# Design review: a nanobody against ribosomal protein bL21

The starting design is a nanobody (VHH) that lays its CDR3 along a strand of large ribosomal subunit protein bL21 from the Microgenomates group.

Target sequence: MKYAVMAISGSQYLVEESKQYTVDRLKAKEGDKLNSNQVLLIVDDKSVKIGQPLVKDAKIEYKVIKHYKGKKLRVFTYKAKSRYRRRIGFRPYLTDIQILKISTATKAKK

Starting binder: DVQLVESGGGLVNPGGSLRLSCAASGRTSRIATMGWFRQAPGKEREFVVAIAIIPGYQDAVSLEGRFTISRDNAKNTVYLQINSLRPEDTAVYYCASSGPGRRLGSESPEDYDYWGQGTLVTVSS

In silico complex, binder last:
Amino acid sequence: MKYAVMAISGSQYLVEESKQYTVDRLKAKEGDKLNSNQVLLIVDDKSVKIGQPLVKDAKIEYKVIKHYKGKKLRVFTYKAKSRYRRRIGFRPYLTDIQILKISTATKAKK
Amino acid sequence: DVQLVESGGGLVNPGGSLRLSCAASGRTSRIATMGWFRQAPGKEREFVVAIAIIPGYQDAVSLEGRFTISRDNAKNTVYLQINSLRPEDTAVYYCASSGPGRRLGSESPEDYDYWGQGTLVTVSS
Repeated sequence: MKYAVMAISGSQYLVEESKQYTVDRLKAKEGDKLNSNQVLLIVDDKSVKIGQPLVKDAKIEYKVIKHYKGKKLRVFTYKAKSRYRRRIGFRPYLTDIQILKISTATKAKK
Repeated sequence: DVQLVESGGGLVNPGGSLRLSCAASGRTSRIATMGWFRQAPGKEREFVVAIAIIPGYQDAVSLEGRFTISRDNAKNTVYLQINSLRPEDTAVYYCASSGPGRRLGSESPEDYDYWGQGTLVTVSS
């Protein structure tokens, strides 16, 4: 089983190749194919590569599928010190991406 | 599918401590985060603590220092230790888990795929 932990849009996600995920809004255009080196961990069956803080020569290719505004989220409030103004709802801006490939630079250099 | 079963709830005095357990079964190999939420009557579900459960990557986030989380990998079980209990801690405590594609260690209930039935903690006063 192959997966990675990537940092994207200010959060960290466990991702697998060929799967689609929803992340916080990205600036890239829909349809863009991008590469990220923000890879904290790669697991490939029994092989574990842990970043320090990033996995050296790791790359995640992904495609931006669409941008949209998500459903309204309930805002958590601190009850004892709560001011009712902290209970405003908002809809997060989101991006769907598809993971194309998770790789390390096992480049065959001559 | 993942099934989560909480236990350890009950009635406790203010200032006491309680240890809750959450046993996971089913497709546990796809669990990335396990966490605890709570819901008091008339309130929204509130984040308590979570831990990322990935080989070589462990990170825990808690609401405050009175709540700590630990894991027994051999039993696919996480524990919530609640210290210095207060009447405000009275709630149903829910165990939750998430798999790939969710924010690791998230405080948002929307990032959790599976939920237990809950265990009631009552702090007398």

Numbering is sequential along each chain, not by an antibody scheme. All structures and outcomes here come from computed predictions, and none from measurement.

In CDR3, Gly101 and Leu104 form backbone-to-backbone hydrogen bonds with target Leu14 and Gln12, respectively, while Arg103 makes a salt bridge with target Asp24. Binder Ala32, Ile54 and Pro100 gather around target Leu14. Framework Glu44 and Glu46 reach target Arg74 and Phe76.

Each round mutates the incumbent, the best design so far.

## 1. G101A and R102G

This pair scores below the starting design. Gly101 bonds to the target's Leu14 backbone, and Arg102 grazes the same strand. The variant has no reliable pose, so crowding by the added methyl is only a possibility.

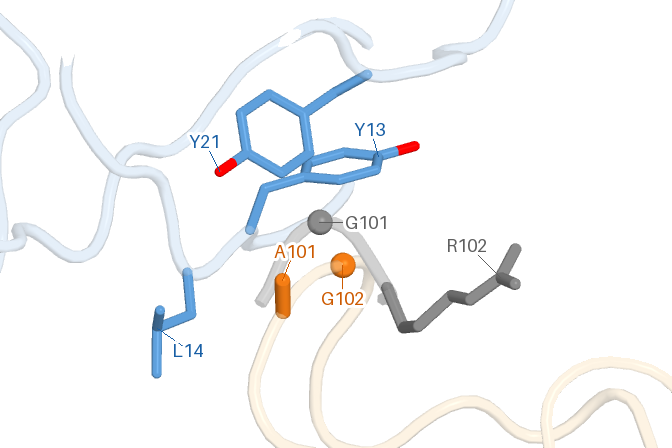
G101A and R102G by target Tyr13, Leu14 and Tyr21, with old side chains gray, new ones orange and target residues blue. The close-ups each come from a single predicted structure, whose polar contacts are dashed; the text goes by what most predictions agree on, which may be fewer bonds.

## 2. G101R, R102E and E110Y

Together these rank far lower, with no dependable placement. They enlarge the strand-pairing glycine, reverse its neighbor's charge and replace a glutamate resting on target Leu73. Any of them could be responsible.

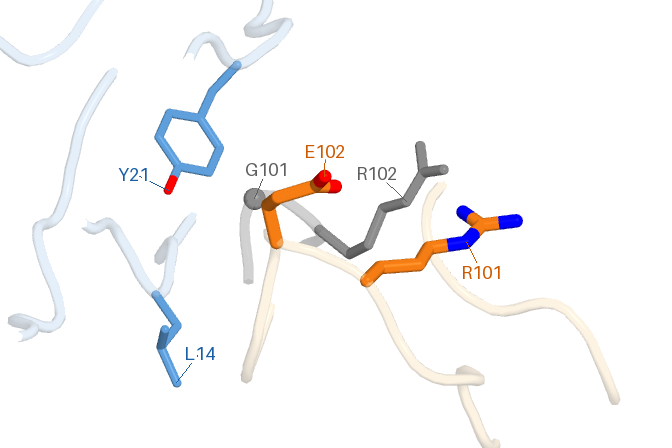
R102E and G101R near target Leu14 and Tyr21.

## 3. Y57L and R102K

This combination ranks higher and becomes the incumbent. Leu57 keeps the tyrosine's contact with target Val5 but loses its packing against Leu40 and hydrogen bond to Gln12. Lys102 stays peripheral, and binder Ile54 leaves target Leu14. These losses do not explain the gain.

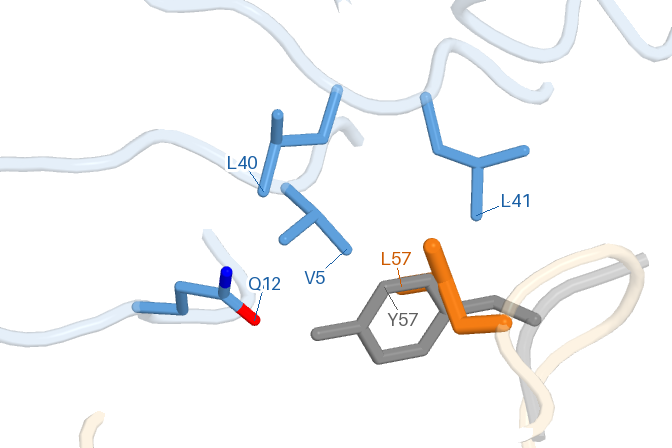
Y57L among target Val5, Gln12, Leu40 and Leu41.

## 4. I54L, P100S and G101E

The set is computed to be unfavorable, and its pose is uncertain. In the incumbent, Ile54 rests against target Leu41, while Pro100 and Gly101 engage target Leu14. Polar replacements may suit that nonpolar spot poorly, though no mutation is isolated.

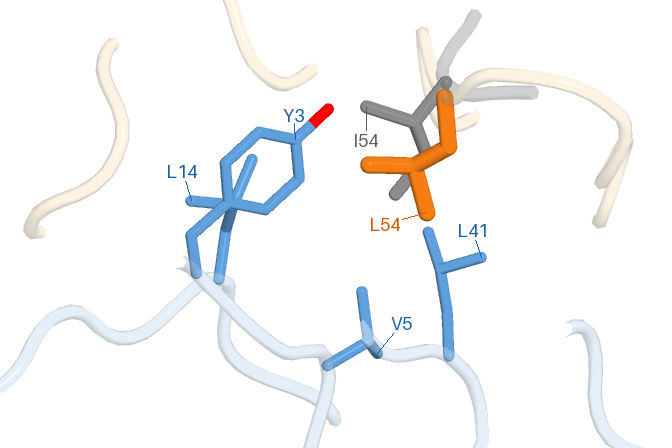
I54L with target Tyr3, Val5, Leu14 and Leu41.

## 5. P55I and R103K

The variant scores below the incumbent. Pro55 only brushes target Leu41, whereas Ile55 meets target Ile50, and binder Ile54 gains target Val5. Lys103 retains arginine's contacts with target Ser11, Tyr13 and Asp24. Nothing here accounts for the drop.

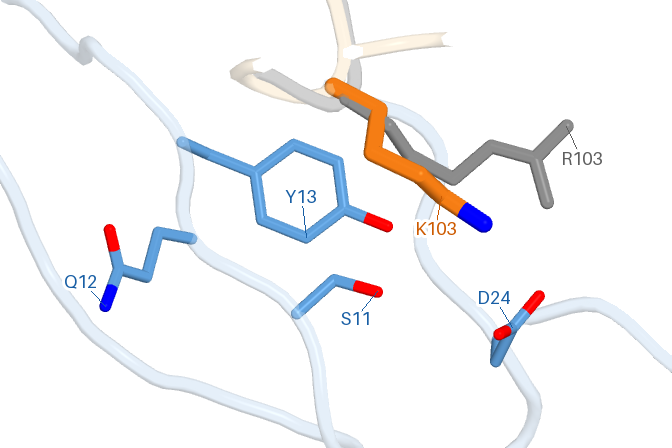
R103K beside target Ser11, Gln12, Tyr13 and Asp24.

## 6. G56S and E110D

These mutations rank lower. Gly56 and Glu110 only skim target Ile50 and Leu73, respectively, yet the variant cannot be placed reliably. Such light contacts leave the cause open.

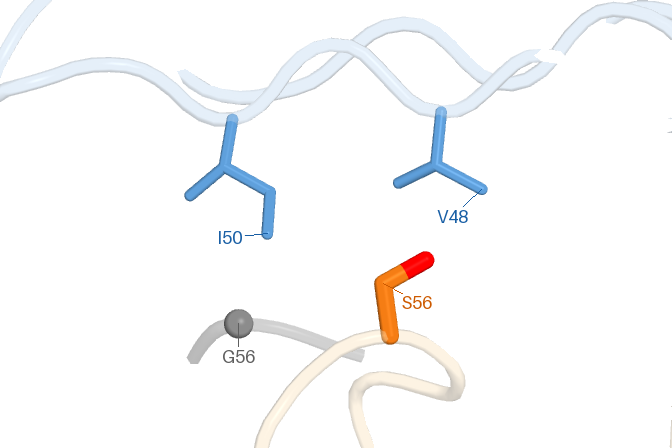
G56S overlaid on the incumbent's pose, near target Val48 and Ile50.

## 7. K102Q

On its own, K102Q is computed to be unfavorable. Lys102 hardly meets target Gln12 and Tyr13, but glutamine leaves no trustworthy pose. Positive charge may help here in a way that direct contacts do not show.

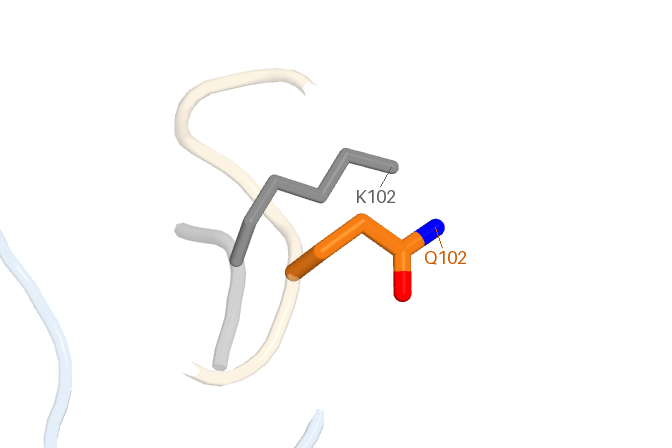
K102Q, with no target residue close enough to draw.

## 8. L104S

L104S scores far below the incumbent. Leu104 lies against target Val5 and Gln12 and pairs with the latter's backbone. Small, polar serine yields no convincing pose, suggesting that nonpolar bulk supports this pairing.

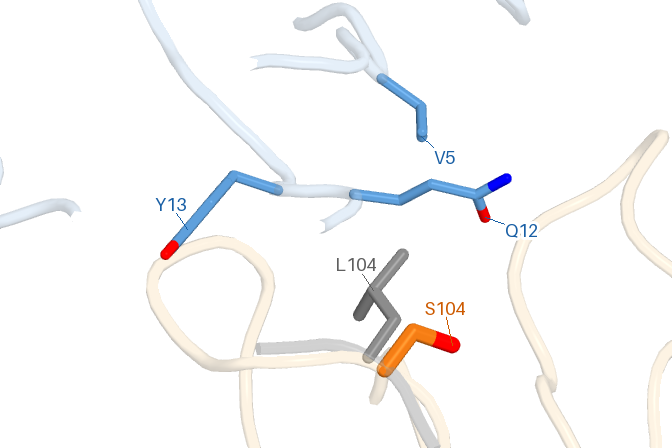
L104S overlaid on the incumbent's pose, by target Val5, Gln12 and Tyr13.

## 9. K102W and R103V

The pair ranks far lower, with its placement unresolved. Valine cannot reproduce Arg103's salt bridge to target Asp24 and has less reach toward Ser11 and Tyr13. Trading Lys102's charge for a large ring may also contribute.

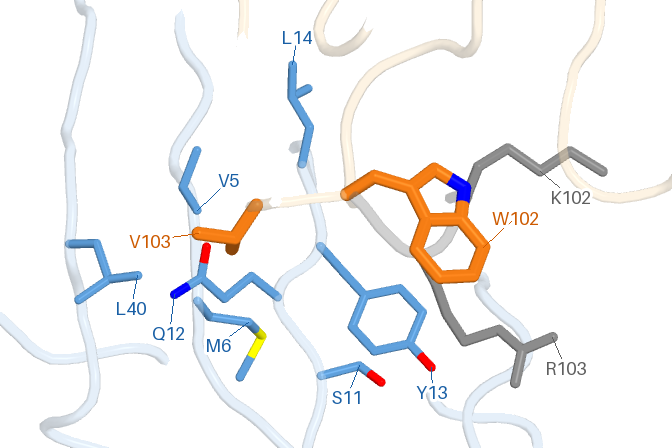
R103V and K102W overlaid on the incumbent's pose, with target residues including Ser11, Gln12, Tyr13 and Leu14.

## 10. A52L and G105N

This variant is computed to be unfavorable. Neither original residue contacts the target steadily; Leu52 now just reaches target Gln12, and Asn105 remains unengaged. Binder Ile54 gains packing with target Ile50, and binder Glu107 a salt bridge with target Lys79, leaving the decline unexplained.

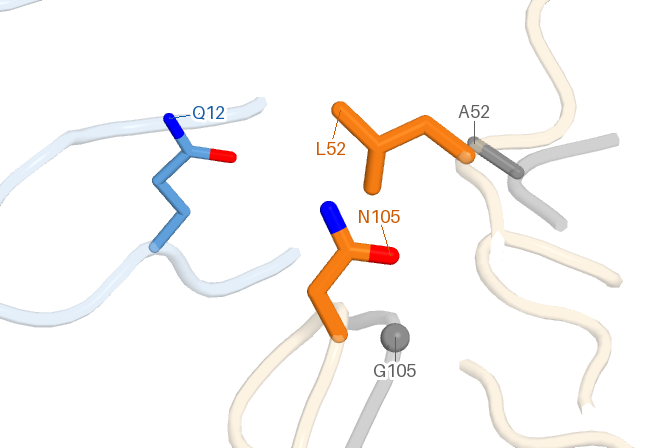
A52L and G105N with target Gln12.

## 11. I54Y and L104Q

These score far below the incumbent and give no credible pose. Glutamine brings a polar amide to the position facing target Val5, plausibly repeating serine's problem. Tyrosine might also fit poorly where Ile54 meets target Leu41.

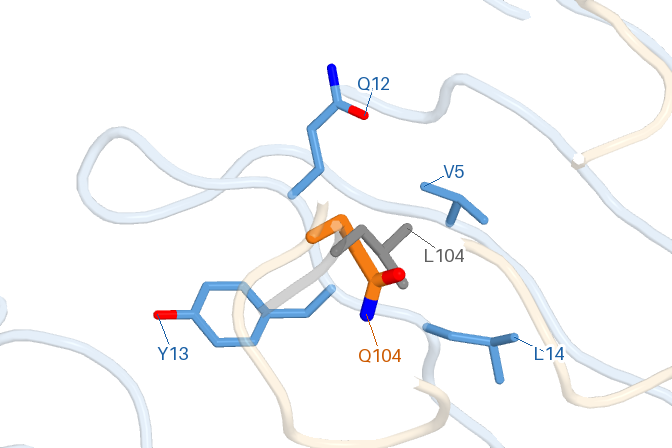
L104Q near target Val5, Gln12, Tyr13 and Leu14.

## 12. R30S and K102R

With both mutations, the design ranks far lower and lacks a dependable pose. Arg30 lies against target Met1 and forms a salt bridge with target Glu16. Since K102R merely restores the starting residue, losing those CDR1 contacts is the likelier cause, though unproven.

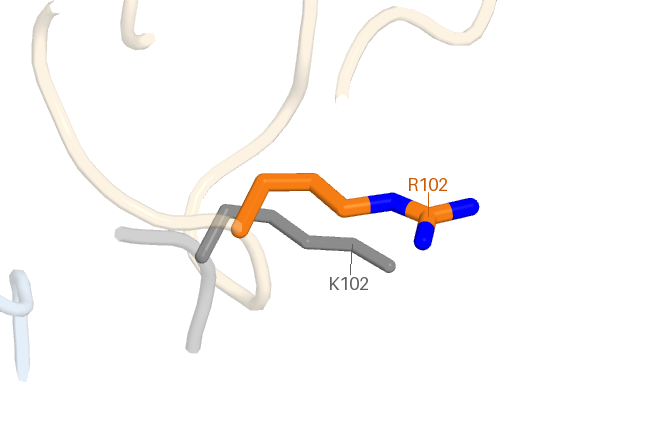
K102R, with no target residue within drawing range.

## 13. G101W

G101W is computed to be strongly unfavorable. Gly101 approaches target Leu14 backbone to backbone, and the tryptophan variant finds no reliable placement. That approach probably needs glycine's small size or conformational freedom, consistent with rounds 1, 2 and 4.

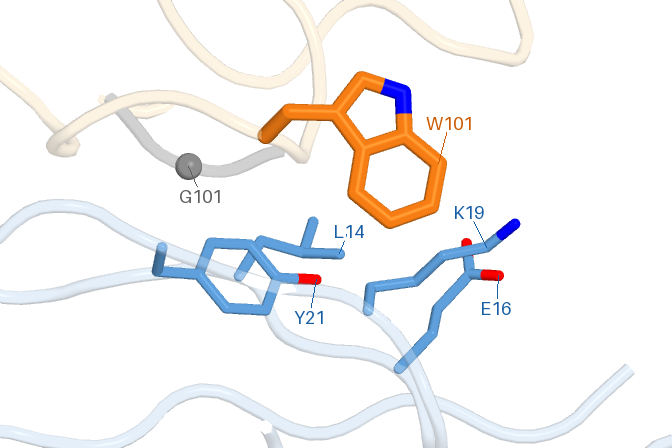
G101W among target Leu14, Glu16, Lys19 and Tyr21.

## 14. L104I

L104I scores far above the round 3 incumbent and replaces it. Ile104 keeps the backbone bond to target Gln12 and the packing against Val5 and Gln12, and adds Tyr13. Branching nearer the backbone, isoleucine favors extended strands and may fit better while remaining nonpolar. The starting leucine also reaches target Tyr13, so that contact may be only part of the reason.

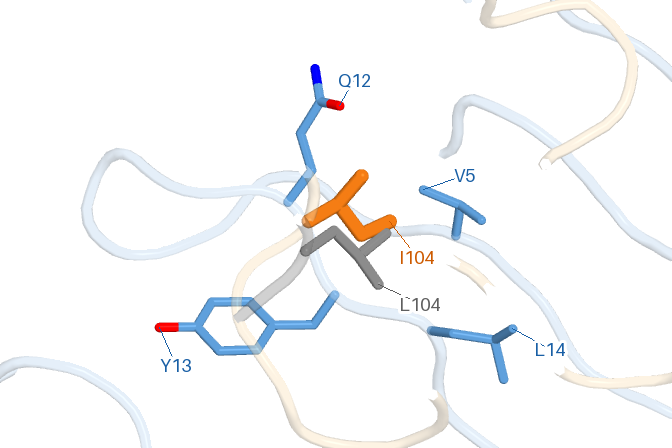
L104I beside target Val5, Gln12, Tyr13 and Leu14.

## 15. S29R, R30V and L57R

The trio ranks higher and is carried forward. Where Ser29 grazes target Tyr3, Arg29 makes a backbone hydrogen bond to it and a salt bridge with target Asp45. Val30 gives up Arg30's contacts with target Glu16, keeps Tyr3 and adds Met1. Position 57 stays marginal, near target Gln12 and now Leu40. The contacts point to CDR1, but the mutations' effects cannot be separated.

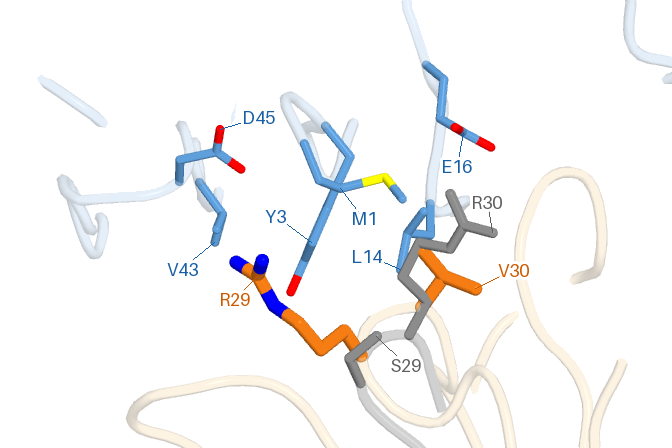
R30V and S29R with target residues including Met1, Tyr3, Glu16 and Asp45.

## 16. R27V, P100I and I104S

This set scores far below the new incumbent, with no settled pose. Arg27 only brushes target Met1, whereas Pro100 sits against target Leu14 and Tyr21. Serine at binder position 104 is already costly alone in round 8 and could suffice here.

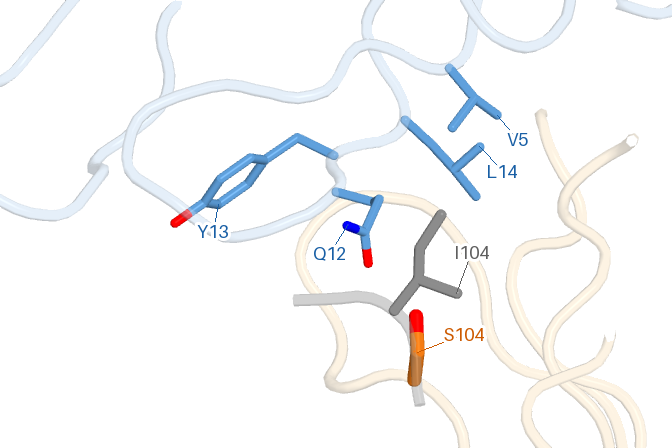
I104S by target Val5, Gln12, Tyr13 and Leu14.

## 17. P100R

P100R ranks far lower. Proline's packing against target Leu14 and Tyr21 gives way to glancing contacts with those residues and Glu16, and binder Glu44 loses target Phe76. The compact ring probably both fits this nonpolar patch and shapes the loop.

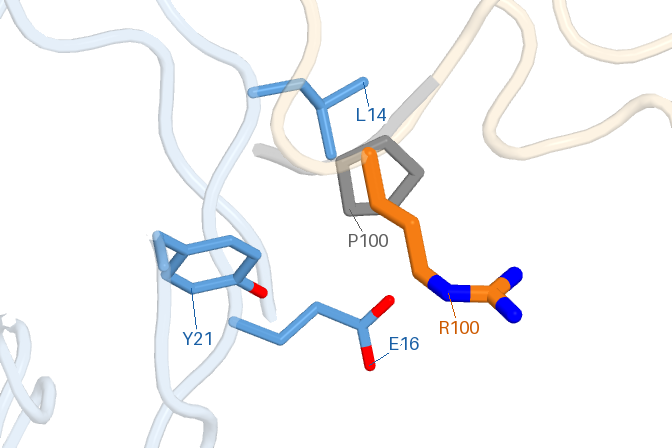
P100R near target Leu14, Glu16 and Tyr21.

## The resulting design

The best design comes from round 15 and carries S29R, R30V, Y57R (by way of leucine), R102K and L104I. It ranks far higher than the start, with a moderately confident predicted interface.

Final binder: DVQLVESGGGLVNPGGSLRLSCAASGRTRVIATMGWFRQAPGKEREFVVAIAIIPGRQDAVSLEGRFTISRDNAKNTVYLQINSLRPEDTAVYYCASSGPGKRIGSESPEDYDYWGQGTLVTVSS

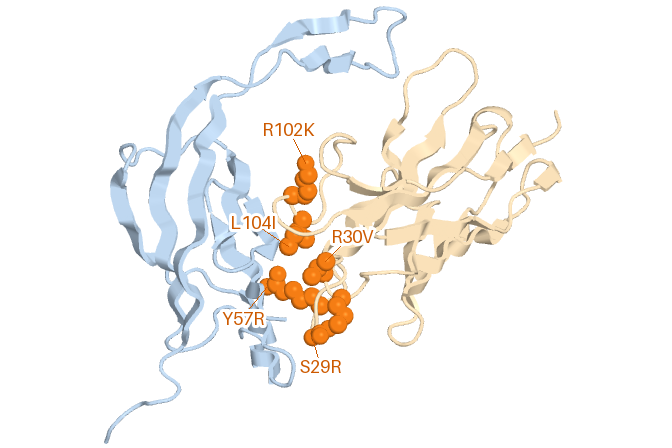
The final complex, with the target pale blue, the binder pale orange and side chains that differ from the start as orange spheres.

## What this target wants

The predictions favor a CDR3 that pairs with the target backbone at Gln12 and Leu14. Single mutations give the clearest support to proline at binder position 100, glycine at 101 and a nonpolar residue at 104, with isoleucine well ahead of leucine. Lysine is preferred to glutamine at 102. Arg103 supplies the salt bridge to target Asp24, although its replacements are tested only in combination.

Around this core, the favored design sets Ala32 on target Leu14, Ile54 on target Val5, and Pro55 on target Leu41, Val48 and Ile50. Arg29 and Val30, supported only jointly with Arg57, offer charge to target Asp45 and nonpolar surface to Met1 and Tyr3. Framework Glu44 meets target Phe76 and Arg87.

The predictions disfavor bulk at binder position 101, polar residues at 104 and replacing Pro100. Extra peripheral contacts alone are no reason to keep a mutation, since designs that gain them can still rank lower.